The target is the protein component of bacterial ribonuclease P.

Target sequence: MKEPRSLTNRAQYTLVYRQGKVWVTSLLVMKAMLNGLSLSRYGFAVTKKVGKAVQRNRLKRLLREIMRLQSLRPGWDIVLIARPAVVNTDYHQLEQAVTKLLDRAKLLESNEWLN

Starting minibinder sequence: MKKVEIGSGNLTLNAEYAFAGGLLRMTFVFTKNPDKDDTFTIKDVAKAEPKKIKEALKRAAEKVQARFEDISKEEIGLVMEAMFDDLVFDLQ

Backbone model:
Amino acid sequence: MKEPRSLTNRAQYTLVYRQGKVWVTSLLVMKAMLNGLSLSRYGFAVTKKVGKAVQRNRLKRLLREIMRLQSLRPGWDIVLIARPAVVNTDYHQLEQAVTKLLDRAKLLESNEWLN
Amino acid sequence: MKKVEIGSGNLTLNAEYAFAGGLLRMTFVFTKNPDKDDTFTIKDVAKAEPKKIKEALKRAAEKVQARFEDISKEEIGLVMEAMFDDLVFDLQ
Repeated sequence: MKEPRSLTNRAQYTLVYRQGKVWVTSLLVMKAMLNGLSLSRYGFAVTKKVGKAVQRNRLKRLLREIMRLQSLRPGWDIVLIARPAVVNTDYHQLEQAVTKLLDRAKLLESNEWLN
Repeated sequence: MKKVEIGSGNLTLNAEYAFAGGLLRMTFVFTKNPDKDDTFTIKDVAKAEPKKIKEALKRAAEKVQARFEDISKEEIGLVMEAMFDDLVFDLQ
């Protein structure tokens, strides 16, 4: 099973935005769809409402770190969109929000016999 | 006709909508518990512009709150904000 990769271009993001199923929380919006591949891909969007460019870039790096540690099911394209409330959160709160979203959407890989 | 499903945990919106002739036609099916037939359907038409779309979604939010009293205003707001963002994105 291949490691998840980053979404690499605007067409991929646009497709997920238009066709993806949506999960929402107070901190994040997640859009996801099946991609027909043997791996999952993920990307991030942080609107200007969240903060200045430095703040938005730091948040994207934080979200990327959190997602890298997840055991994702293969075959999904995922976009995480930060809502303005994230500026008031620490790493732990953000990590919990991401993990809860992924679990709710059934995007975490599981082993029924060994978990 | 476009379809989108938006979930907040305790409230799911299944929306079908189309832009035609300067109008937005929408059918919203709200479900409180996905394992039960606890659903509520709203059909509406609005002028295809952000202000009018927001007004229509505010009316829908009020009806959902009245129908599903145990779902918080915050959760309803999350669903409506996500729906608004998708509608505006498609409006361009």

All structures and binding effects described here are computed, and none has been measured.

The first round tests V4->N in the binder's first strand, where the valine only grazes the target's G20 and V22. According to the prediction, the mutation makes the binder far worse at holding the target, and the starting design remains the incumbent. No reliable bound arrangement emerges. Valine favors strands much more than asparagine does, so its role may be to keep this segment in shape.

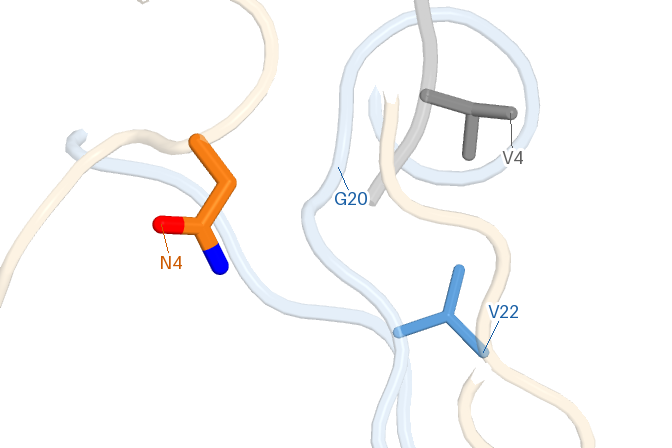
V4->N is laid onto the earlier pose, with the old side chain in gray, the new one in orange, and the target's G20 and V22 in blue. Only one of the repeated predictions is pictured each time, with dashes for its possible hydrogen bonds; the discussion ignores those that don't recur across predictions.

Round two makes E81->P in the binder's second helix, replacing a glutamate that forms a salt bridge with the target's R83. Predicted affinity falls sharply, and the incumbent stands. The variant cannot be placed on the target with confidence. Proline removes the charge and lacks the backbone amide hydrogen that a helix uses, so it probably distorts the helix as well.

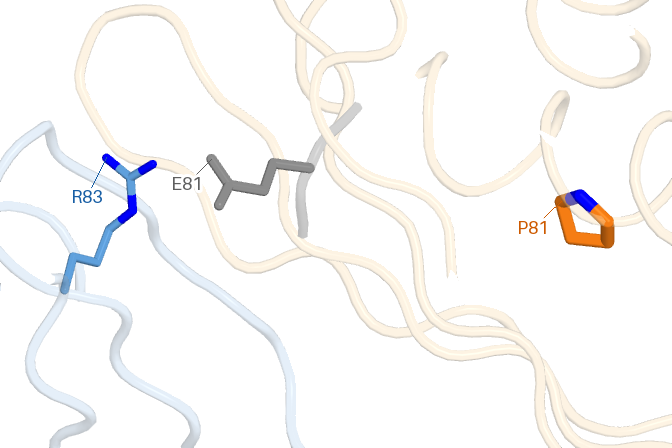
E81->P is laid onto the earlier pose beside the target's R83.

In round three, P34->D changes a binder loop residue that has no consistent contact with the target. The target is expected to find this variant an essentially unchanged partner, and it is not kept. The aspartate forms a salt bridge with the target's R104, which also gains hydrogen bonds from the binder's T12 and G9 backbone. A more flexible loop may offset these additions.

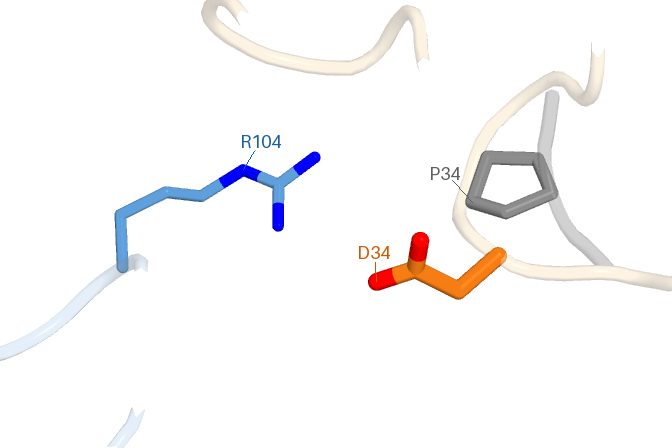
P34->D is shown with the target's R104.

Round four places G7->E in the first strand, where the glycine's backbone hydrogen-bonds to the backbone of the target's V22 and V24, and also to its R104. Introducing the mutation greatly increases predicted affinity, and the variant becomes the incumbent. The binder's E7 keeps the strand pairing, rests against the target's W23 and R104, and forms a salt bridge with that arginine. The gain plausibly comes from adding packing and complementary charge where there was only backbone.

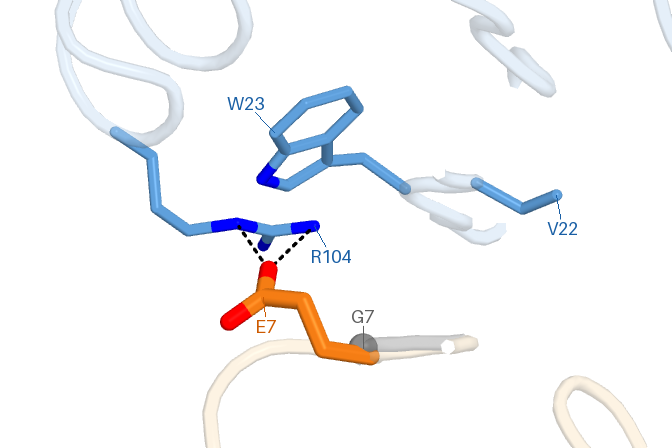
G7->E is shown with the target's V22, W23 and R104.

Round five tries A82->E in the second helix, where the alanine lightly brushes the target's V22 and V24. The variant's computed affinity stays about level with that of the incumbent, which is retained. The glutamate lies against both valines and forms a salt bridge with the target's K31, while the binder's I6 gains contact with the target's V24. The cost of stripping water from a carboxylate beside nonpolar residues may cancel the benefit.

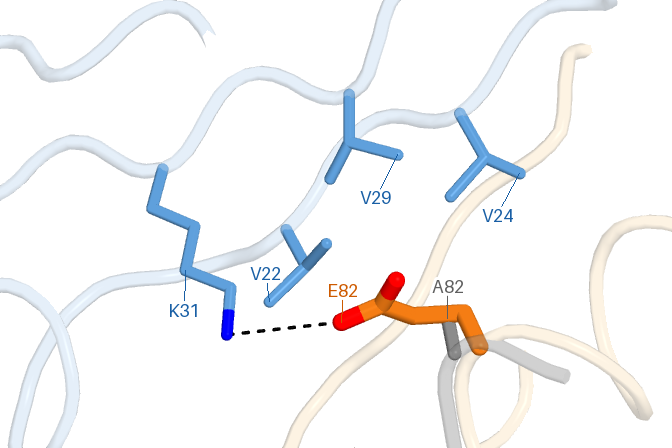
A82->E is shown with the target's V22, V24, V29 and K31.

In round six, E5->D shortens a first-strand residue that packs against the target's K21, forms a salt bridge with it, and pairs with the backbone of its V22. The predicted effect is a large reduction in binding, so glutamate stays. The aspartate holds no steady contact and the binder shifts: its I6 and E7 lose contacts with the target's V22, and E7 also leaves the target's W23. Instead, the binder's Y17 and A18 meet that valine. Aspartate's shorter reach and weaker preference for strands probably undo the original pairing.

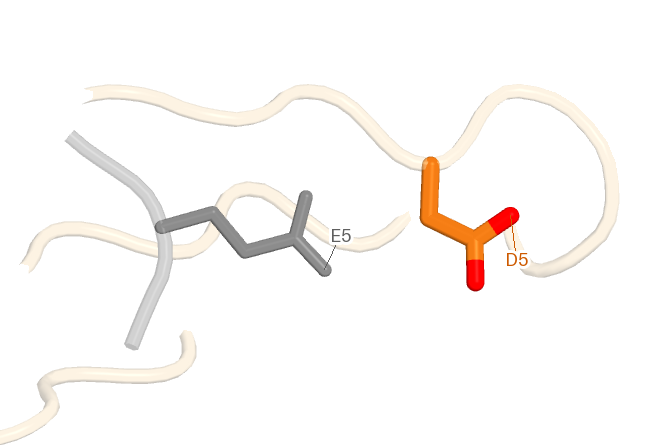
E5->D is shown with the old binder laid onto the new pose and no target residue near enough to draw.

Round seven tests I6->L, at a first-strand isoleucine that sits against the target's V22. The prediction has the binder holding the target less well, and the mutation is set aside. Leucine touches the same valine, so the contacts alone do not explain the loss. Isoleucine's branch next to the backbone may support the strand better.

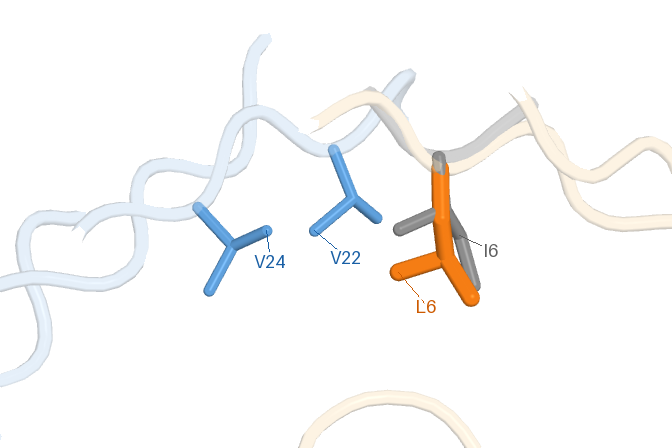
I6->L is shown with the target's V22 and V24.

Round eight brings V79->Y to the second helix, where the valine makes marginal contact with the target's V24. The mutation lowers modelled affinity steeply, leaving the incumbent in place. No dependable binding geometry is found, perhaps because the space beside this helix cannot accommodate an aromatic ring.

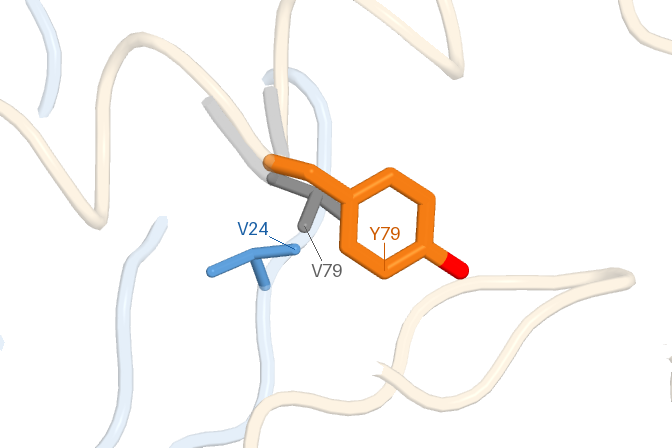
V79->Y is shown with the target's V24.

In round nine, I6->F replaces the binder isoleucine that rests on the target's V22. The target is predicted to find this variant a looser partner, and isoleucine is retained. Phenylalanine still reaches the valine. Like leucine, however, it lacks a branch next to the backbone, which suggests that shape matters here as well as hydrophobicity.

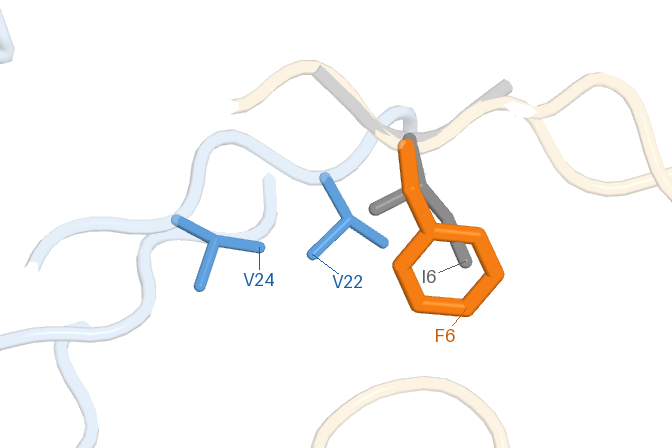
I6->F is shown with the target's V22 and V24.

Round ten puts I6->K at the same point of contact with the target's V22. Introducing lysine greatly decreases computed affinity, and the incumbent carries on. The variant has no convincing placement on the target. Lysine also gives up isoleucine's shape, and it brings a charge to a nonpolar contact, which may explain why it fares worse than the hydrophobic replacements.

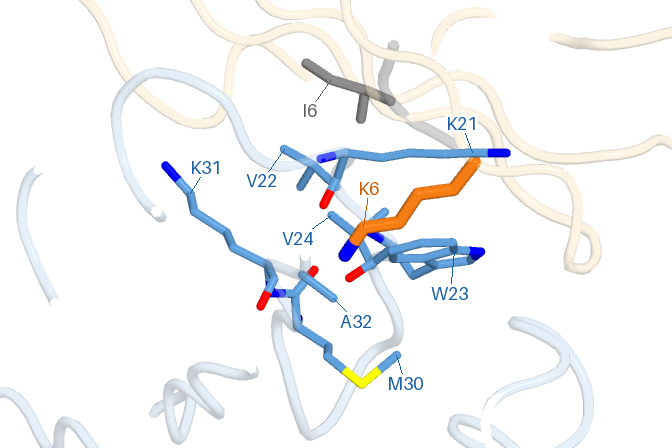
I6->K is laid onto the earlier pose with the target's K21, V22, W23, V24, M30, K31 and A32.

Round eleven tests E81->W, at the helix glutamate that pairs with the target's R83. The variant's predicted affinity sinks below the incumbent's, and it is dropped. Tryptophan loses the salt bridge and lies against the target's V29 instead. That nonpolar contact apparently does not make up for removing an acidic group near the arginine.

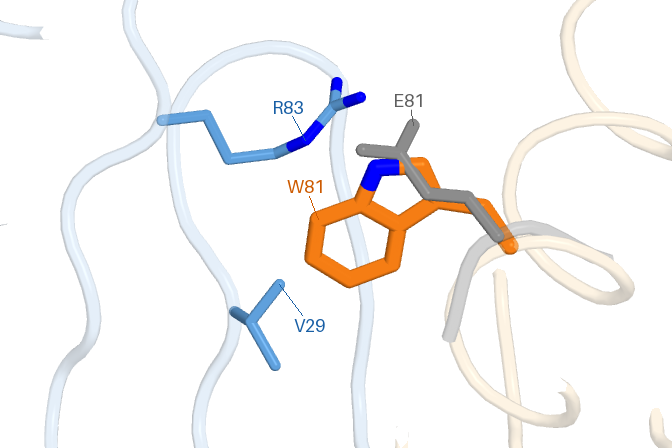
E81->W is shown with the target's V29 and R83.

In round twelve, G9->E alters a binder loop glycine that just reaches the target's R104. The modelled effect on binding is a large improvement, and the mutation joins G7->E in the incumbent. The new glutamate itself still only skims R104, but the binder's E7 gives up its salt bridge there to pack against and form a salt bridge with the target's K21. Extra negative charge near this basic patch, or a less mobile loop, may be responsible, though the contacts do not fully account for so large a gain.

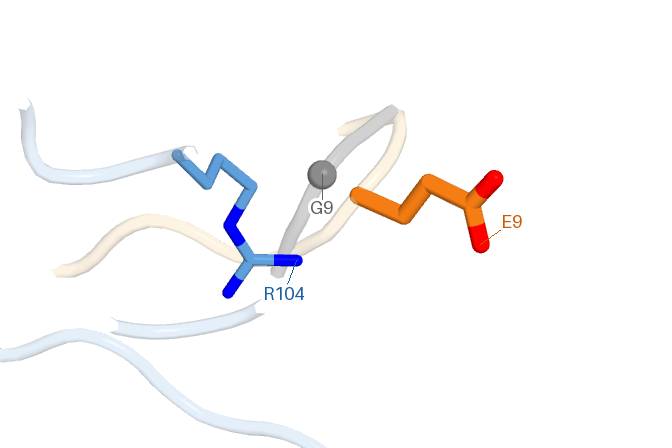
G9->E is shown with the target's R104.

Round thirteen applies V79->Y to the new incumbent, whose valine again only grazes the target's V24. According to the prediction, the binder becomes far worse at holding the target, so valine stays. The tyrosine finds no lasting contact. Although the binder's S8 gains a hold on the target's V24, its L78 loses the target's S26 and R83, and its F89 loses the target's R18. The bulky ring probably displaces the helix, which would also fit round eight.

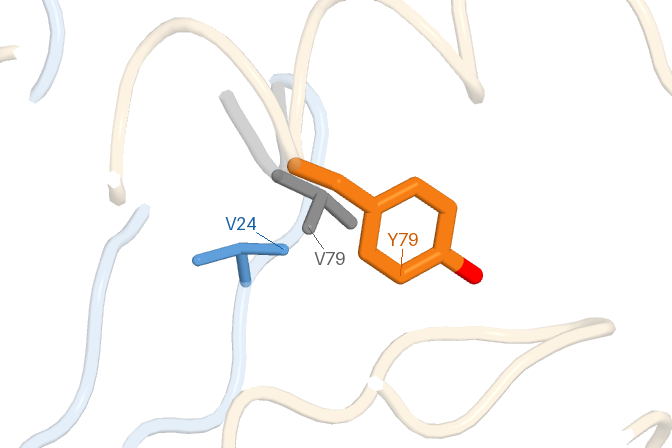
V79->Y is shown beside the target's V24.

Round fourteen makes E69->P in a binder loop, at a residue with no regular target contact. The mutation leaves predicted affinity about the same and is not adopted. Proline does not engage the target either, and the loop seems to tolerate its restricted backbone.

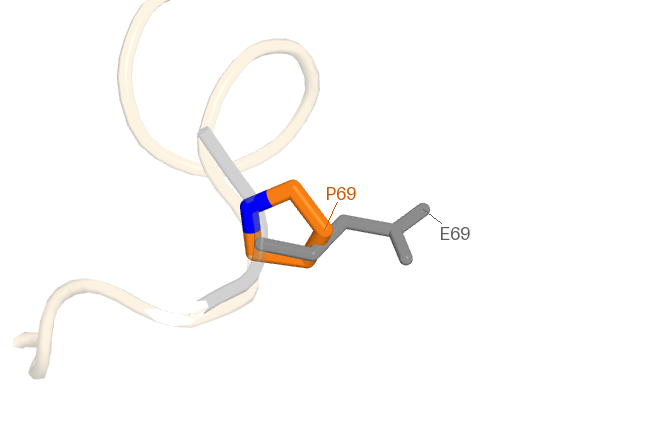
E69->P is shown with no target residue close enough to draw.

In round fifteen, A20->E changes a residue in the binder's second strand that has no stable contact with the target. The target is expected to find the variant much the same partner, and the incumbent is kept. The glutamate likewise finds nothing to hold, suggesting that added negative charge does little away from the target's basic side chains.

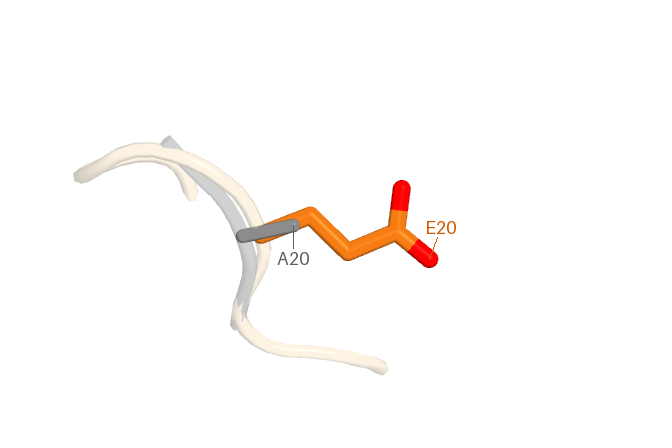
A20->E is shown with no target residue within drawing distance.

Round sixteen tests D86->H in the second helix, where the aspartate forms a salt bridge with the target's K31. Introducing histidine increases predicted affinity, and this variant takes over as the incumbent. The histidine trades that bridge for packing against the target's R18. Meanwhile the binder's F89 gains contact with the target's T14, and its D90 forms a salt bridge with the target's R18. The end of the binder helix appears to settle more fully against the target's helix.

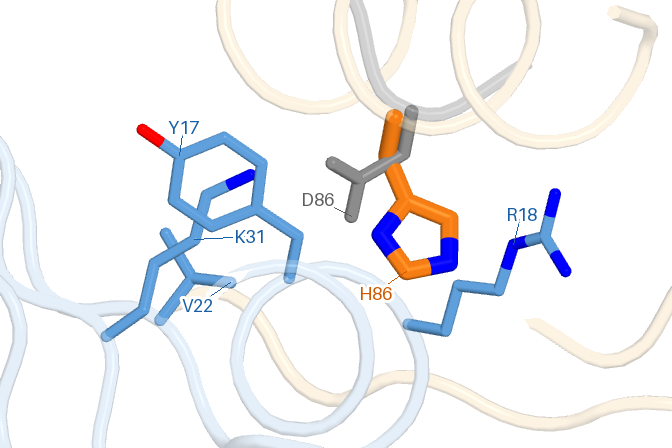
D86->H is shown with the target's Y17, R18, V22 and K31.

Round seventeen tries E81->D, shortening the binder side chain that bridges to the target's R83. Computed affinity stays roughly level with the incumbent's, and glutamate is retained. Aspartate scarcely reaches the arginine, so a close salt bridge seems dispensable. Taken with proline and tryptophan, this suggests that an acidic residue in an intact helix is enough.

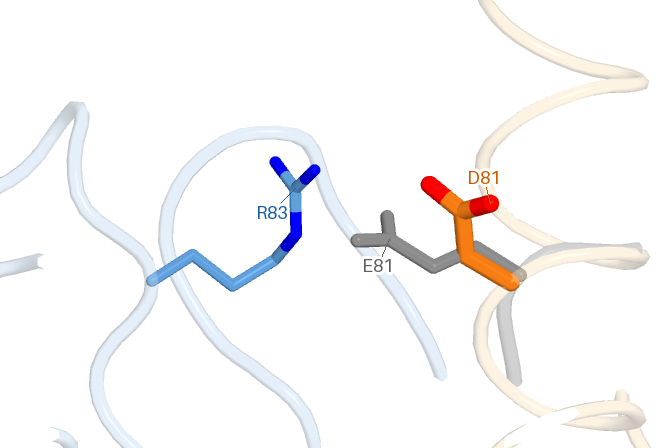
E81->D is shown with the target's R83.

In round eighteen, D90->E lengthens the second-helix residue that forms a salt bridge with the target's R18. The predicted effect on binding is essentially nothing, and the incumbent stands. Glutamate makes the same bridge, probably because the flexible arginine can accommodate either length.

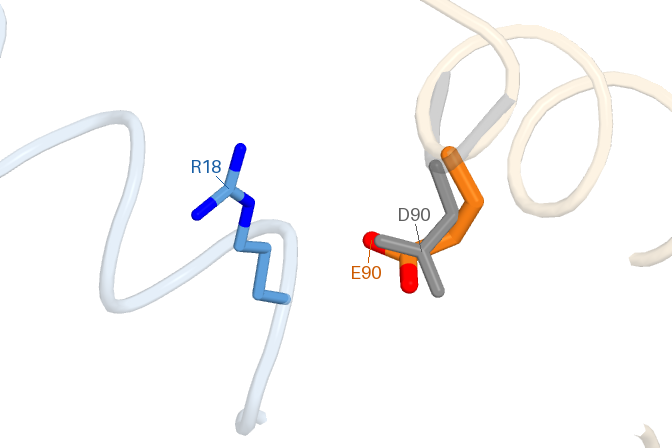
D90->E is shown with the target's R18.

The best design of the series carries G7->E, G9->E and D86->H. It is predicted to bind far better than the starting design, and its interface is modelled with confidence.

Final sequence: MKKVEIESENLTLNAEYAFAGGLLRMTFVFTKNPDKDDTFTIKDVAKAEPKKIKEALKRAAEKVQARFEDISKEEIGLVMEAMFDHLVFDLQ

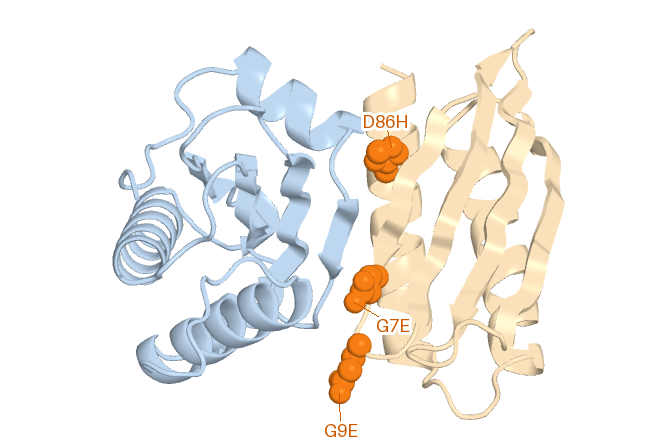
The whole final complex is shown with the target in pale blue, the binder in pale orange, and the side chains that differ from the start as orange spheres.

Against this target, the predictions favor a binder strand that pairs with the backbone of the target's V22 and V24. Glutamates at binder positions 5 and 7 engage the target's K21, with position 7 also covering its W23, and isoleucine at position 6 is the best residue tried against its V22. Glutamate is also preferred to glycine at binder position 9, near the target's R104. Along the binder's second helix, the nonpolar L78 lies over the target's V24, T25, S26 and R83, and either acidic residue serves at position 81. Histidine at 86, phenylalanine at 89 and either acid at 90 gather around the target's R18, with the phenylalanine extending to its T14 and Y17.

The predictions disfavor asparagine at binder position 4, a shorter acid at 5, a differently shaped or charged side chain at 6, tyrosine at 79, and proline or tryptophan at 81. New salt bridges at 34 and 82 bring no clear computed gain, whereas replacing the valines at 4 and 79 is costly even though they hardly touch the target. The favored binder therefore sets acidic groups beside the target's basic residues while preserving the side chains that appear to keep its strand and helix in position.